Researcher: How does a small helical binder hold a surface where acidic and basic side chains lie among hydrophobic patches? The target is 2-amino-4-hydroxy-6-hydroxymethyldihydropteridine diphosphokinase from Gammaproteobacteria, and the binder is an 87-residue miniprotein.

Target: MTRAYIGIGSNIDKRFHIIKVLEELAQEFEQLQVSPVYQTAAEGFNGEDFYNLVVGLETALSPFEMYSRLREIEASHLRIRMSQNQFISRTLDLDQLMYADRIIAGQHVVLPSPDIVEYAFVLKPLFDIVPDLIHPGLNKSIAQLWQEFDKTELQLQRVELQAT

Starting binder: MSEEKLKELFELFLFLFFEMFPMFVYRRARIRAWRRYARGGGDRRRLFYEELEKFFTNEEVFEEYFRDFLRLQLPVILRVVRKRARQ

Co-folded model of the target and the binder:
């Protein structure tokens, strides 16, 4: 079993899809750890705002098997949404952020994800659950990365999901 | 299998294909842009749009993306469709 961290985003029926995927991940993987959920503005277009969070989990899947499994989960959530065709709208976006201390620079798997140090909506929820975790590429804790992150235009708002 | 069920499965397949392929292209362009940034710096946003533009303007890039999408994600699409077929 290996510890991995997954970024989750959604901007269409986002409460439903996030609650559903958290239930699915808790059933499939062990020791699921869930960050606070944050609301962020849509980038590039006047679309709906995103909800973003991070989860930690234990997996027996390799990083490449995880890639395929995450795409399968996304596809199953797309099937639920079948009626909408927005180019930028994302029913569910699942991304590997970290997989233990591995460094992979592949064509479709890149670990640790560059998004960790680029986007507050990735870094803040990761900091919330694992501030002492070491980023293997940068050799800094998540807490150090958050301290160094430029917060001058930070637009994150913590939100609460309604339990069903 | 009924005609109605077959039509449903074809609709699901087409929907997944056309939703997942643009996302595959988007993600690949992000990775290619990040690699250029890691090697030589610059503007990440500009690099992303340059890599994305190659999909539309360079036939070899288009063919590589399409071939890789089929290899990596068509099995995923078919697994989802087959699960629906058993329902």
């Amino acid at each position: 079993m290996t510890r991995a961290y997954i970024g989750i985003g959604s901007n269409i029926d986002k409460r439903f899809h996030i609650i559903k995927v958290l239930e699915e991940l808790a059933q499939e993987f062990e020791q699921l750890q869930v960050s606070p959920v944050y609301q962020t503005a849509a980038e590039g277009f006047n679309g709906e705002d995103f909800y973003n969070l991070v989860v930690g989990l234990e997996t027996a899947l390799s990083p490449f098997e995880m890639y395929s499994r995450l795409r399968e989960i996304e596809a199953s959530h797309l099937r639920i949404r079948m009626s909408q065709n927005q180019f930028i709208s994302r029913t569910l976006d699942l991304d590997q952020l970290m997989y233990a201390d591995r460094i992979i620079a592949g064509q479709h798997v890149v670990l640790p994800s560059p998004d960790i140090v680029e986007y507050a909506f990735v870094l803040k929820p990761l900091f919330d659950i694992v501030p002492d975790l070491i980023h293997p590429g940068l050799n800094k804790s998540i807490a150090q990365l958050w301290q160094e992150f430029d917060k001058t235009e930070l637009q994150l708002q913590r939100v609460e999901l309604q339990a069903t | 299998m009924s005609e109605e069920k077959l039509k449903e499965l074809f609709e699901l397949f087409l929907f997944l294909f056309f939703e997942m392929f643009p996302m595959f292209v988007y993600r690949r362009a992000r990775i290619r842009a990040w690699r250029r940034y890691a090697r030589g710096g610059g503007d990440r946003r500009r690099l992303f749009y340059e890599e994305l533009e190659k999909f539309f303007t360079n036939e070899e890039v288009f063919e590589e993306y399409f071939r890789d999408f089929l290899r990596l994600q068509l099995p995923v699409i078919l697994r989802v469709v087959r699960k629906r077929a058993r329902q």

Modeller: It has to pair charges while covering the nonpolar surface between them. Every structure and binding verdict here comes from computation, not from experiment. Each trial is compared with the reference, the best design so far.

Researcher: What does R30→K do in the binder's first helix?

Modeller: It scores level with the reference and is not kept. Lysine preserves arginine's salt bridge with target D115, so either positive group seems to serve.

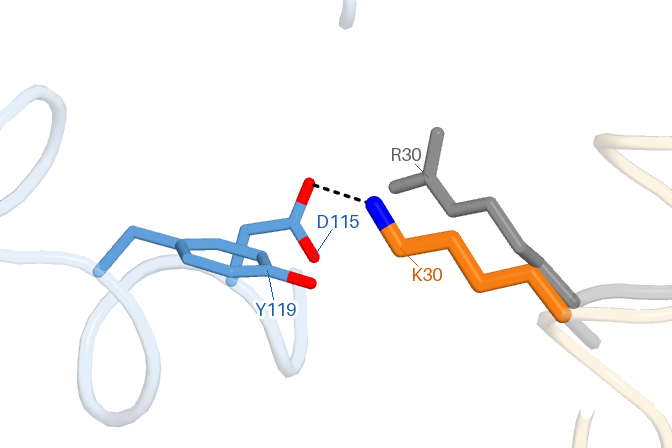
R30→K beside target D115 and Y119, with the old side chain gray, the new one orange and target residues blue. Dashes in these pictures mark polar contacts in a single prediction; the description keeps to bonds found in a majority of the models.

Researcher: And R71→E, in the binder's third helix?

Modeller: The score is essentially unchanged, so the reference stays. Neither side chain holds a steady contact with the target, which may be why reversing the charge goes unnoticed.

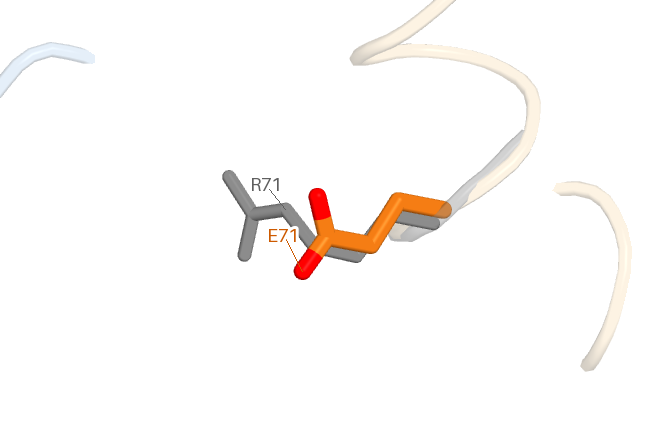
R71→E, with no target residue near enough to draw.

Researcher: What about the opposite reversal, E11→K, in the first helix?

Modeller: It is neither superior nor inferior by the score, and is set aside. The glutamate has no lasting partner, and the lysine only grazes target M82.

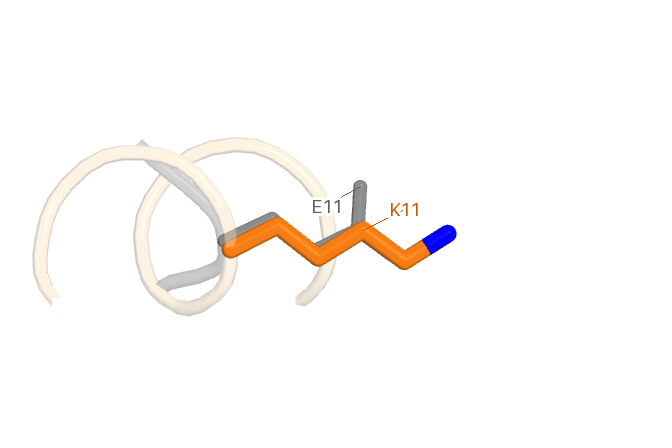
E11→K, with no target residue within drawing range.

Researcher: How does L12→F + F15→L + L16→F fare along that helix?

Modeller: It scores about the same and is not adopted. Binder position 12 moves from target R79 to A75 and L78. Position 15 keeps L78 but trades R81 and M82 for R79, I80 and Q86. Position 16 loses A75 and only brushes L78. Meanwhile, binder E19 gains hydrogen bonds to target T91, and binder R28 loses one to Q107. Gains and losses may cancel.

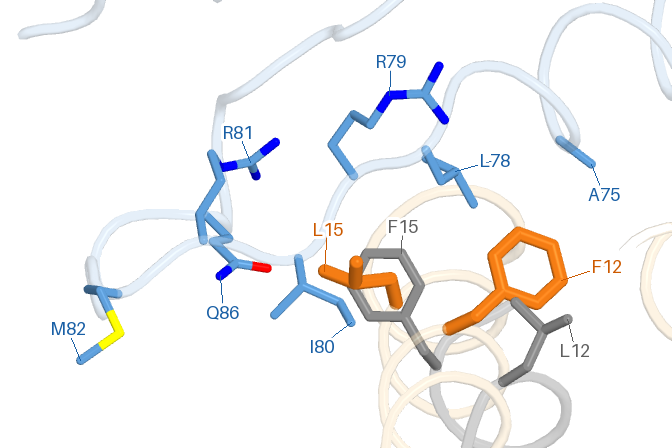
F15→L and L12→F near target A75, L78, R79, I80, R81, M82 and Q86.

Researcher: What follows from E19→D?

Modeller: It is predicted to weaken binding, so glutamate stays. Both acids lie against target L78, but the salt bridge switches from target R81 to R90. Aspartate is one carbon shorter and may fit this spot less comfortably.

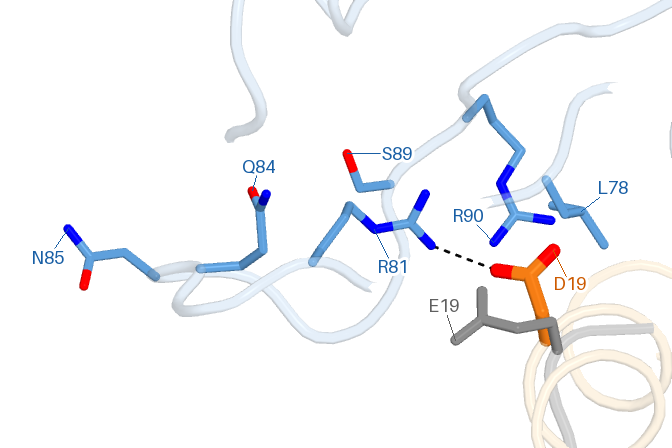
E19→D with target L78, R81 and R90 among its neighbours.

Researcher: And R27→Q, further along the first helix?

Modeller: It scores far below the reference and is dropped. The arginine forms salt bridges with target E74, D93 and D95, despite the like charge of target R71 nearby. With glutamine, no reliable bound arrangement emerges. A neutral amide cannot offset that acidic cluster, which suggests the positive charge anchors the binder.

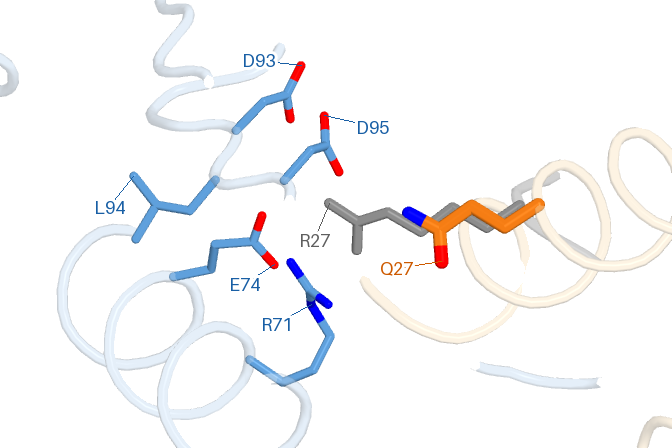
R27→Q facing target R71, E74, D93, L94 and D95.

Researcher: What does M23→R + R35→H + K83→R give?

Modeller: The combination is superior by the score and becomes the reference. In the first helix, methionine 23 rests on target R90. Arginine there sits near that like charge, but bridges to E74 and D93 and hydrogen bonds to the L92 backbone. Histidine 35 keeps a hydrogen bond to the target's G106 backbone and swaps the one to A105 for packing. In the third helix, arginine 83 retains lysine's salt bridge with target E72. Binder F24 also settles against target H108. This trial alone cannot divide the credit among the mutations.

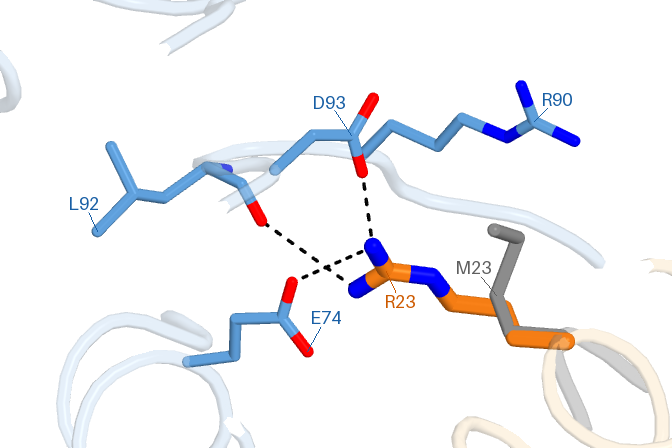
M23→R near target E74, R90, L92 and D93.

Researcher: What happens with R23→N?

Modeller: Binding is predicted to weaken, so R23 remains. Asparagine loses both salt bridges and the backbone hydrogen bond, leaving only a faint touch on target R90. This isolates position 23, and suggests that arginine's reach and charge count here.

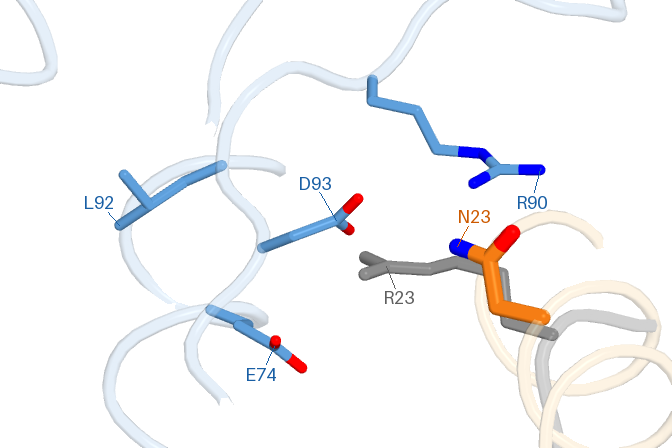
R23→N with target E74, R90, L92 and D93.

Researcher: How about F15→E?

Modeller: It scores below the reference and is discarded. The binder's ring lies across target L78, R79 and I80, whereas glutamate offers just a salt bridge to R79. An ion pair apparently does not repay the lost nonpolar packing.

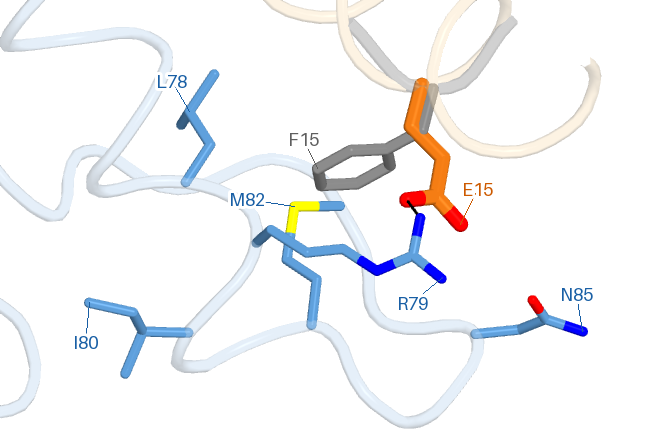
F15→E near target L78, R79, I80, M82 and N85.

Researcher: And L72→F in the third helix?

Modeller: That is inferior by the score, so leucine stays. The ring keeps leucine's contact with target H108 and adds F64, but binder R28 leaves target Q107 and binder D68 leaves H108. The extra bulk may unsettle its neighbours.

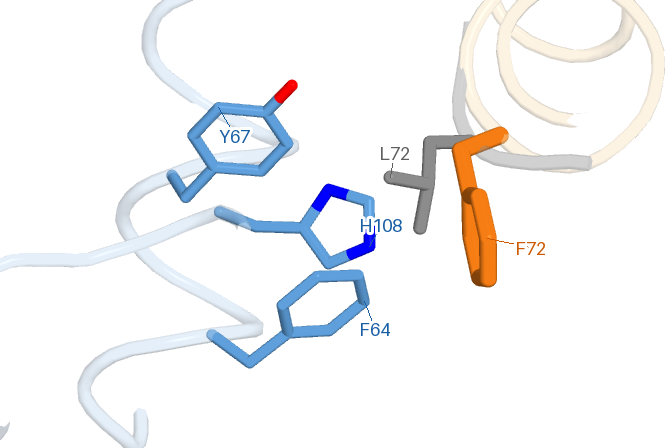
L72→F beside target F64, Y67 and H108.

Researcher: What comes of R44→L + Q73→E + V76→Y?

Modeller: Together they are predicted to weaken binding greatly, and none is kept. In the second helix, leucine 44 gives up the salt bridge with target E118. Glutamate 73 retains glutamine's hydrogen bond to target Y67 and its packing on R71. Tyrosine 76 covers target E72 and A75, where valine covers R71 and E72. Binder F15, L16 and F24 each lose a contact too. The missing ion pair and the larger ring are both plausible causes, but neither is tested alone.

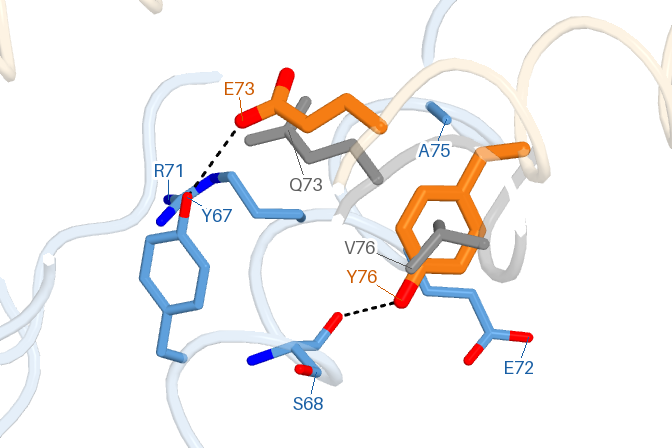
V76→Y and Q73→E near target Y67, S68, R71, E72 and A75.

Researcher: Where does L72→W land?

Modeller: It scores below the reference, which stands. Tryptophan still packs against target H108 and even adds a hydrogen bond to it, so the contacts do not explain the drop. Taken with phenylalanine, it suggests that aromatic bulk fits here less well than leucine.

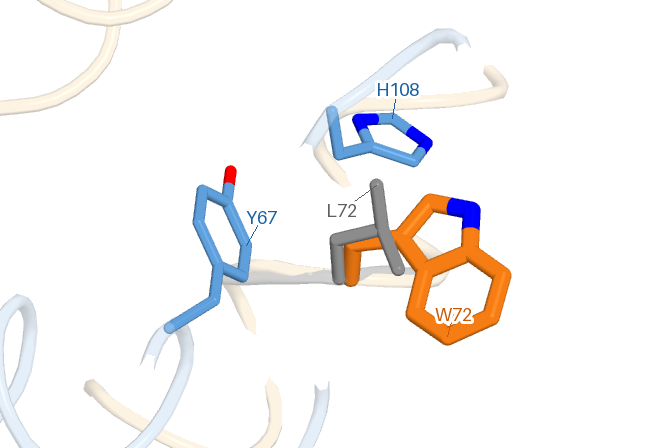
L72→W beside target Y67 and H108.

Researcher: What is the effect of F24→L in the first helix?

Modeller: It is far inferior by the score and is rejected. Phenylalanine rests against target H108, while leucine makes no stable contact. The broad, flat ring probably spans a gap that leucine cannot fill.

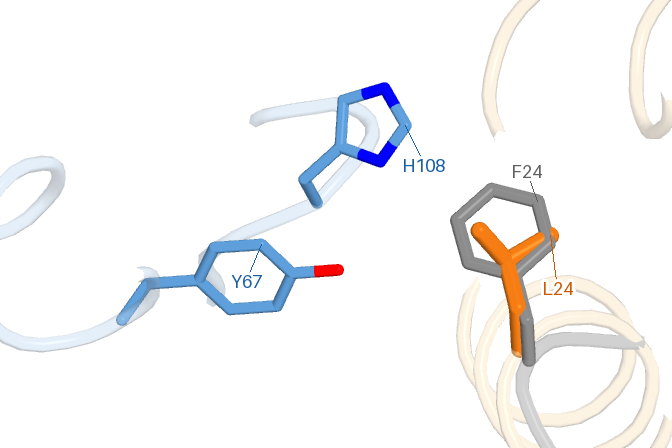
F24→L with target Y67 and H108.

Researcher: And E11→I + F15→M + F24→T?

Modeller: This scores far below the reference and is not carried forward. No dependable complex is predicted, so there are no new contacts to read. The binder gives up the ring on target L78, R79 and I80, the ring on H108, and a glutamate that merely skims M82. Removing F24's ring is costly by itself, but the other mutations may contribute.

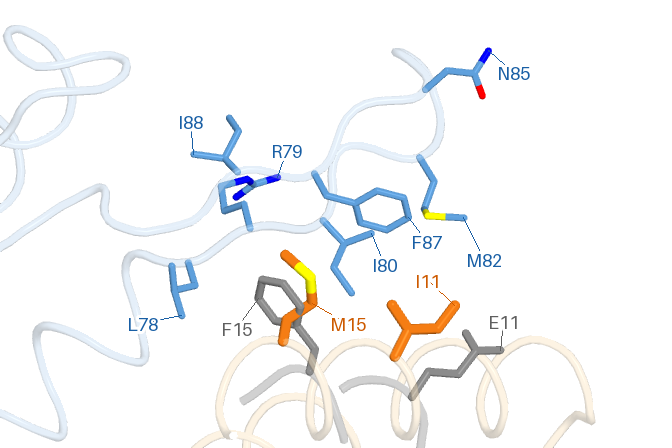
F15→M and E11→I near target L78, R79, I80, M82, F87 and I88.

Researcher: What about R23→Y?

Modeller: Binding is predicted to weaken sharply, so arginine is retained. Tyrosine packs against target R90 and D93 and hydrogen bonds to D93, but cannot replace the salt bridges to E74 and D93. Binder F24 and R28 also lose their contacts with target H108 and Q107. As with asparagine, a neutral polar group seems a poor substitute for charge.

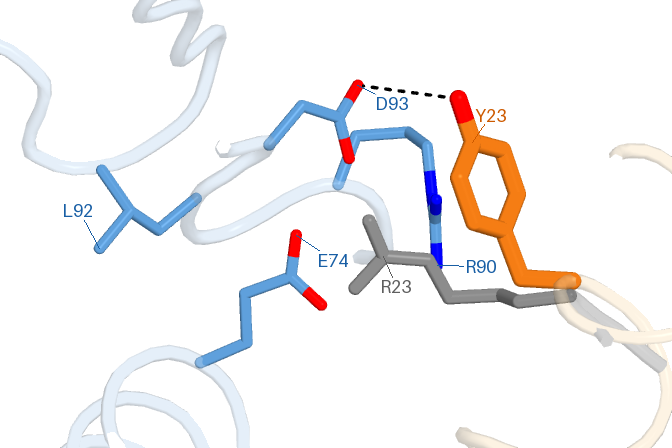
R23→Y facing target E74, R90, L92 and D93.

Researcher: How does Q73→M fare in the third helix?

Modeller: It scores above the reference and takes its place. Methionine exchanges the hydrogen bond to target Y67 for packing against that residue, and stays on target R71. Binder L72 also reaches target F64. A flexible nonpolar chain plausibly suits the tyrosine ring and the arginine's carbon stem better than an amide does.

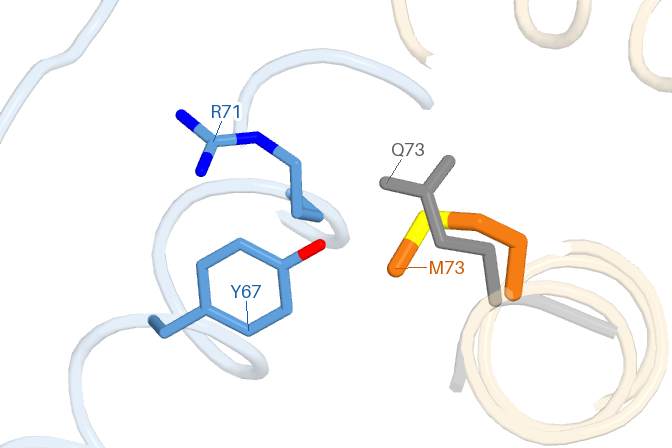
Q73→M beside target Y67 and R71.

Researcher: And R71→K on the binder?

Modeller: It is inferior by the score, so arginine stays. The arginine now brushes target H108, lysine has no steady contact, and binder F24 loses its packing on H108. Since glutamate here makes no difference in the starting design, any role for this arginine probably depends on its surroundings, perhaps through F24.

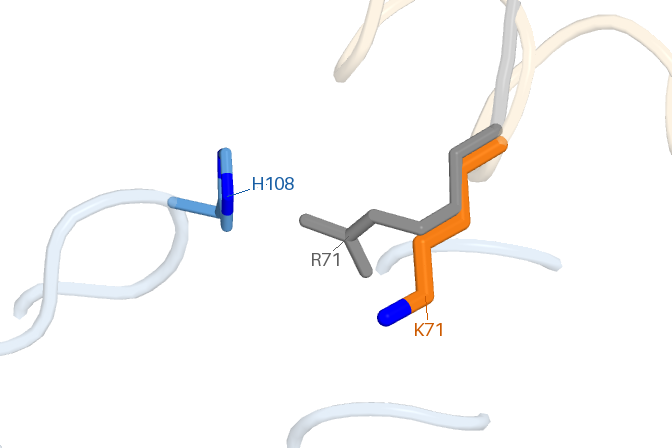
R71→K near target H108.

Researcher: What does R28→V do in the first helix?

Modeller: It is predicted to strengthen binding and becomes the reference. Arginine lies against target Q107, whereas valine makes only glancing contact with H108, so the contacts do not account for the gain. A small side chain may leave more room for the packing around H108.

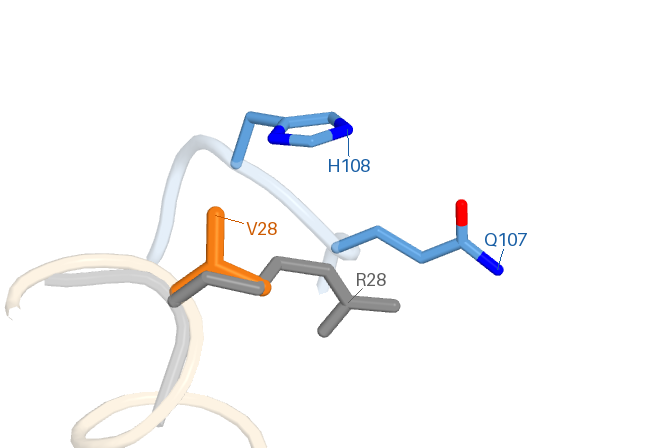
R28→V near target Q107 and H108.

Researcher: Which design is best overall?

Modeller: The one carrying M23→R + R28→V + R35→H + Q73→M + K83→R. It scores far above the start, and its interface is predicted with confidence.

Final binder: MSEEKLKELFELFLFLFFEMFPRFVYRVARIRAWHRYARGGGDRRRLFYEELEKFFTNEEVFEEYFRDFLRLMLPVILRVVRRRARQ

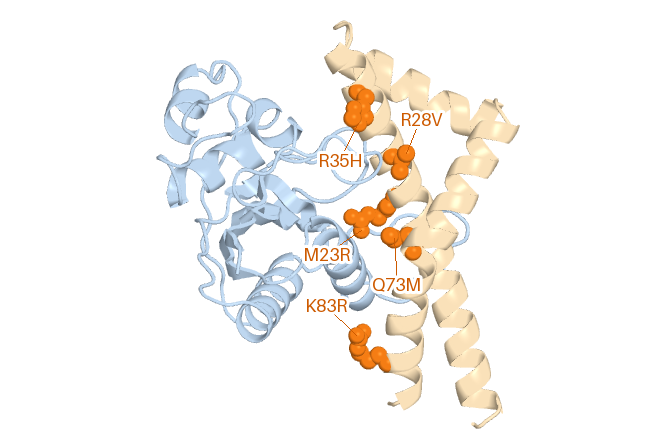
The final complex, with the target pale blue, the binder pale orange and side chains that differ from the start as orange spheres.

Researcher: So what does this target want from a binder?

Modeller: The predictions favor long, positive side chains at binder positions 23 and 27, facing the target's acidic E74, D93 and D95. Around them, they favor nonpolar packing: phenylalanine 24 and leucine 72 against target H108, methionine 73 on Y67 and R71, and a hydrophobic residue at 15 over L78. They also prefer valine to arginine at 28, glutamate to aspartate at 19 and, in the later design, arginine to lysine at 71.

Binder position 30 accepts either arginine or lysine opposite target D115. Binder R44 pairs with target E118, binder R79 and R83 pair with E72, and binder I31 and W34 cover V110, though none of these is tested alone.

The predictions argue against neutralizing 23 or 27, removing the ring at 24, putting an acid at 15 or placing an aromatic at 72. An added hydrogen bond or salt bridge is no guarantee of a better score when it costs packing or charge pairing nearby.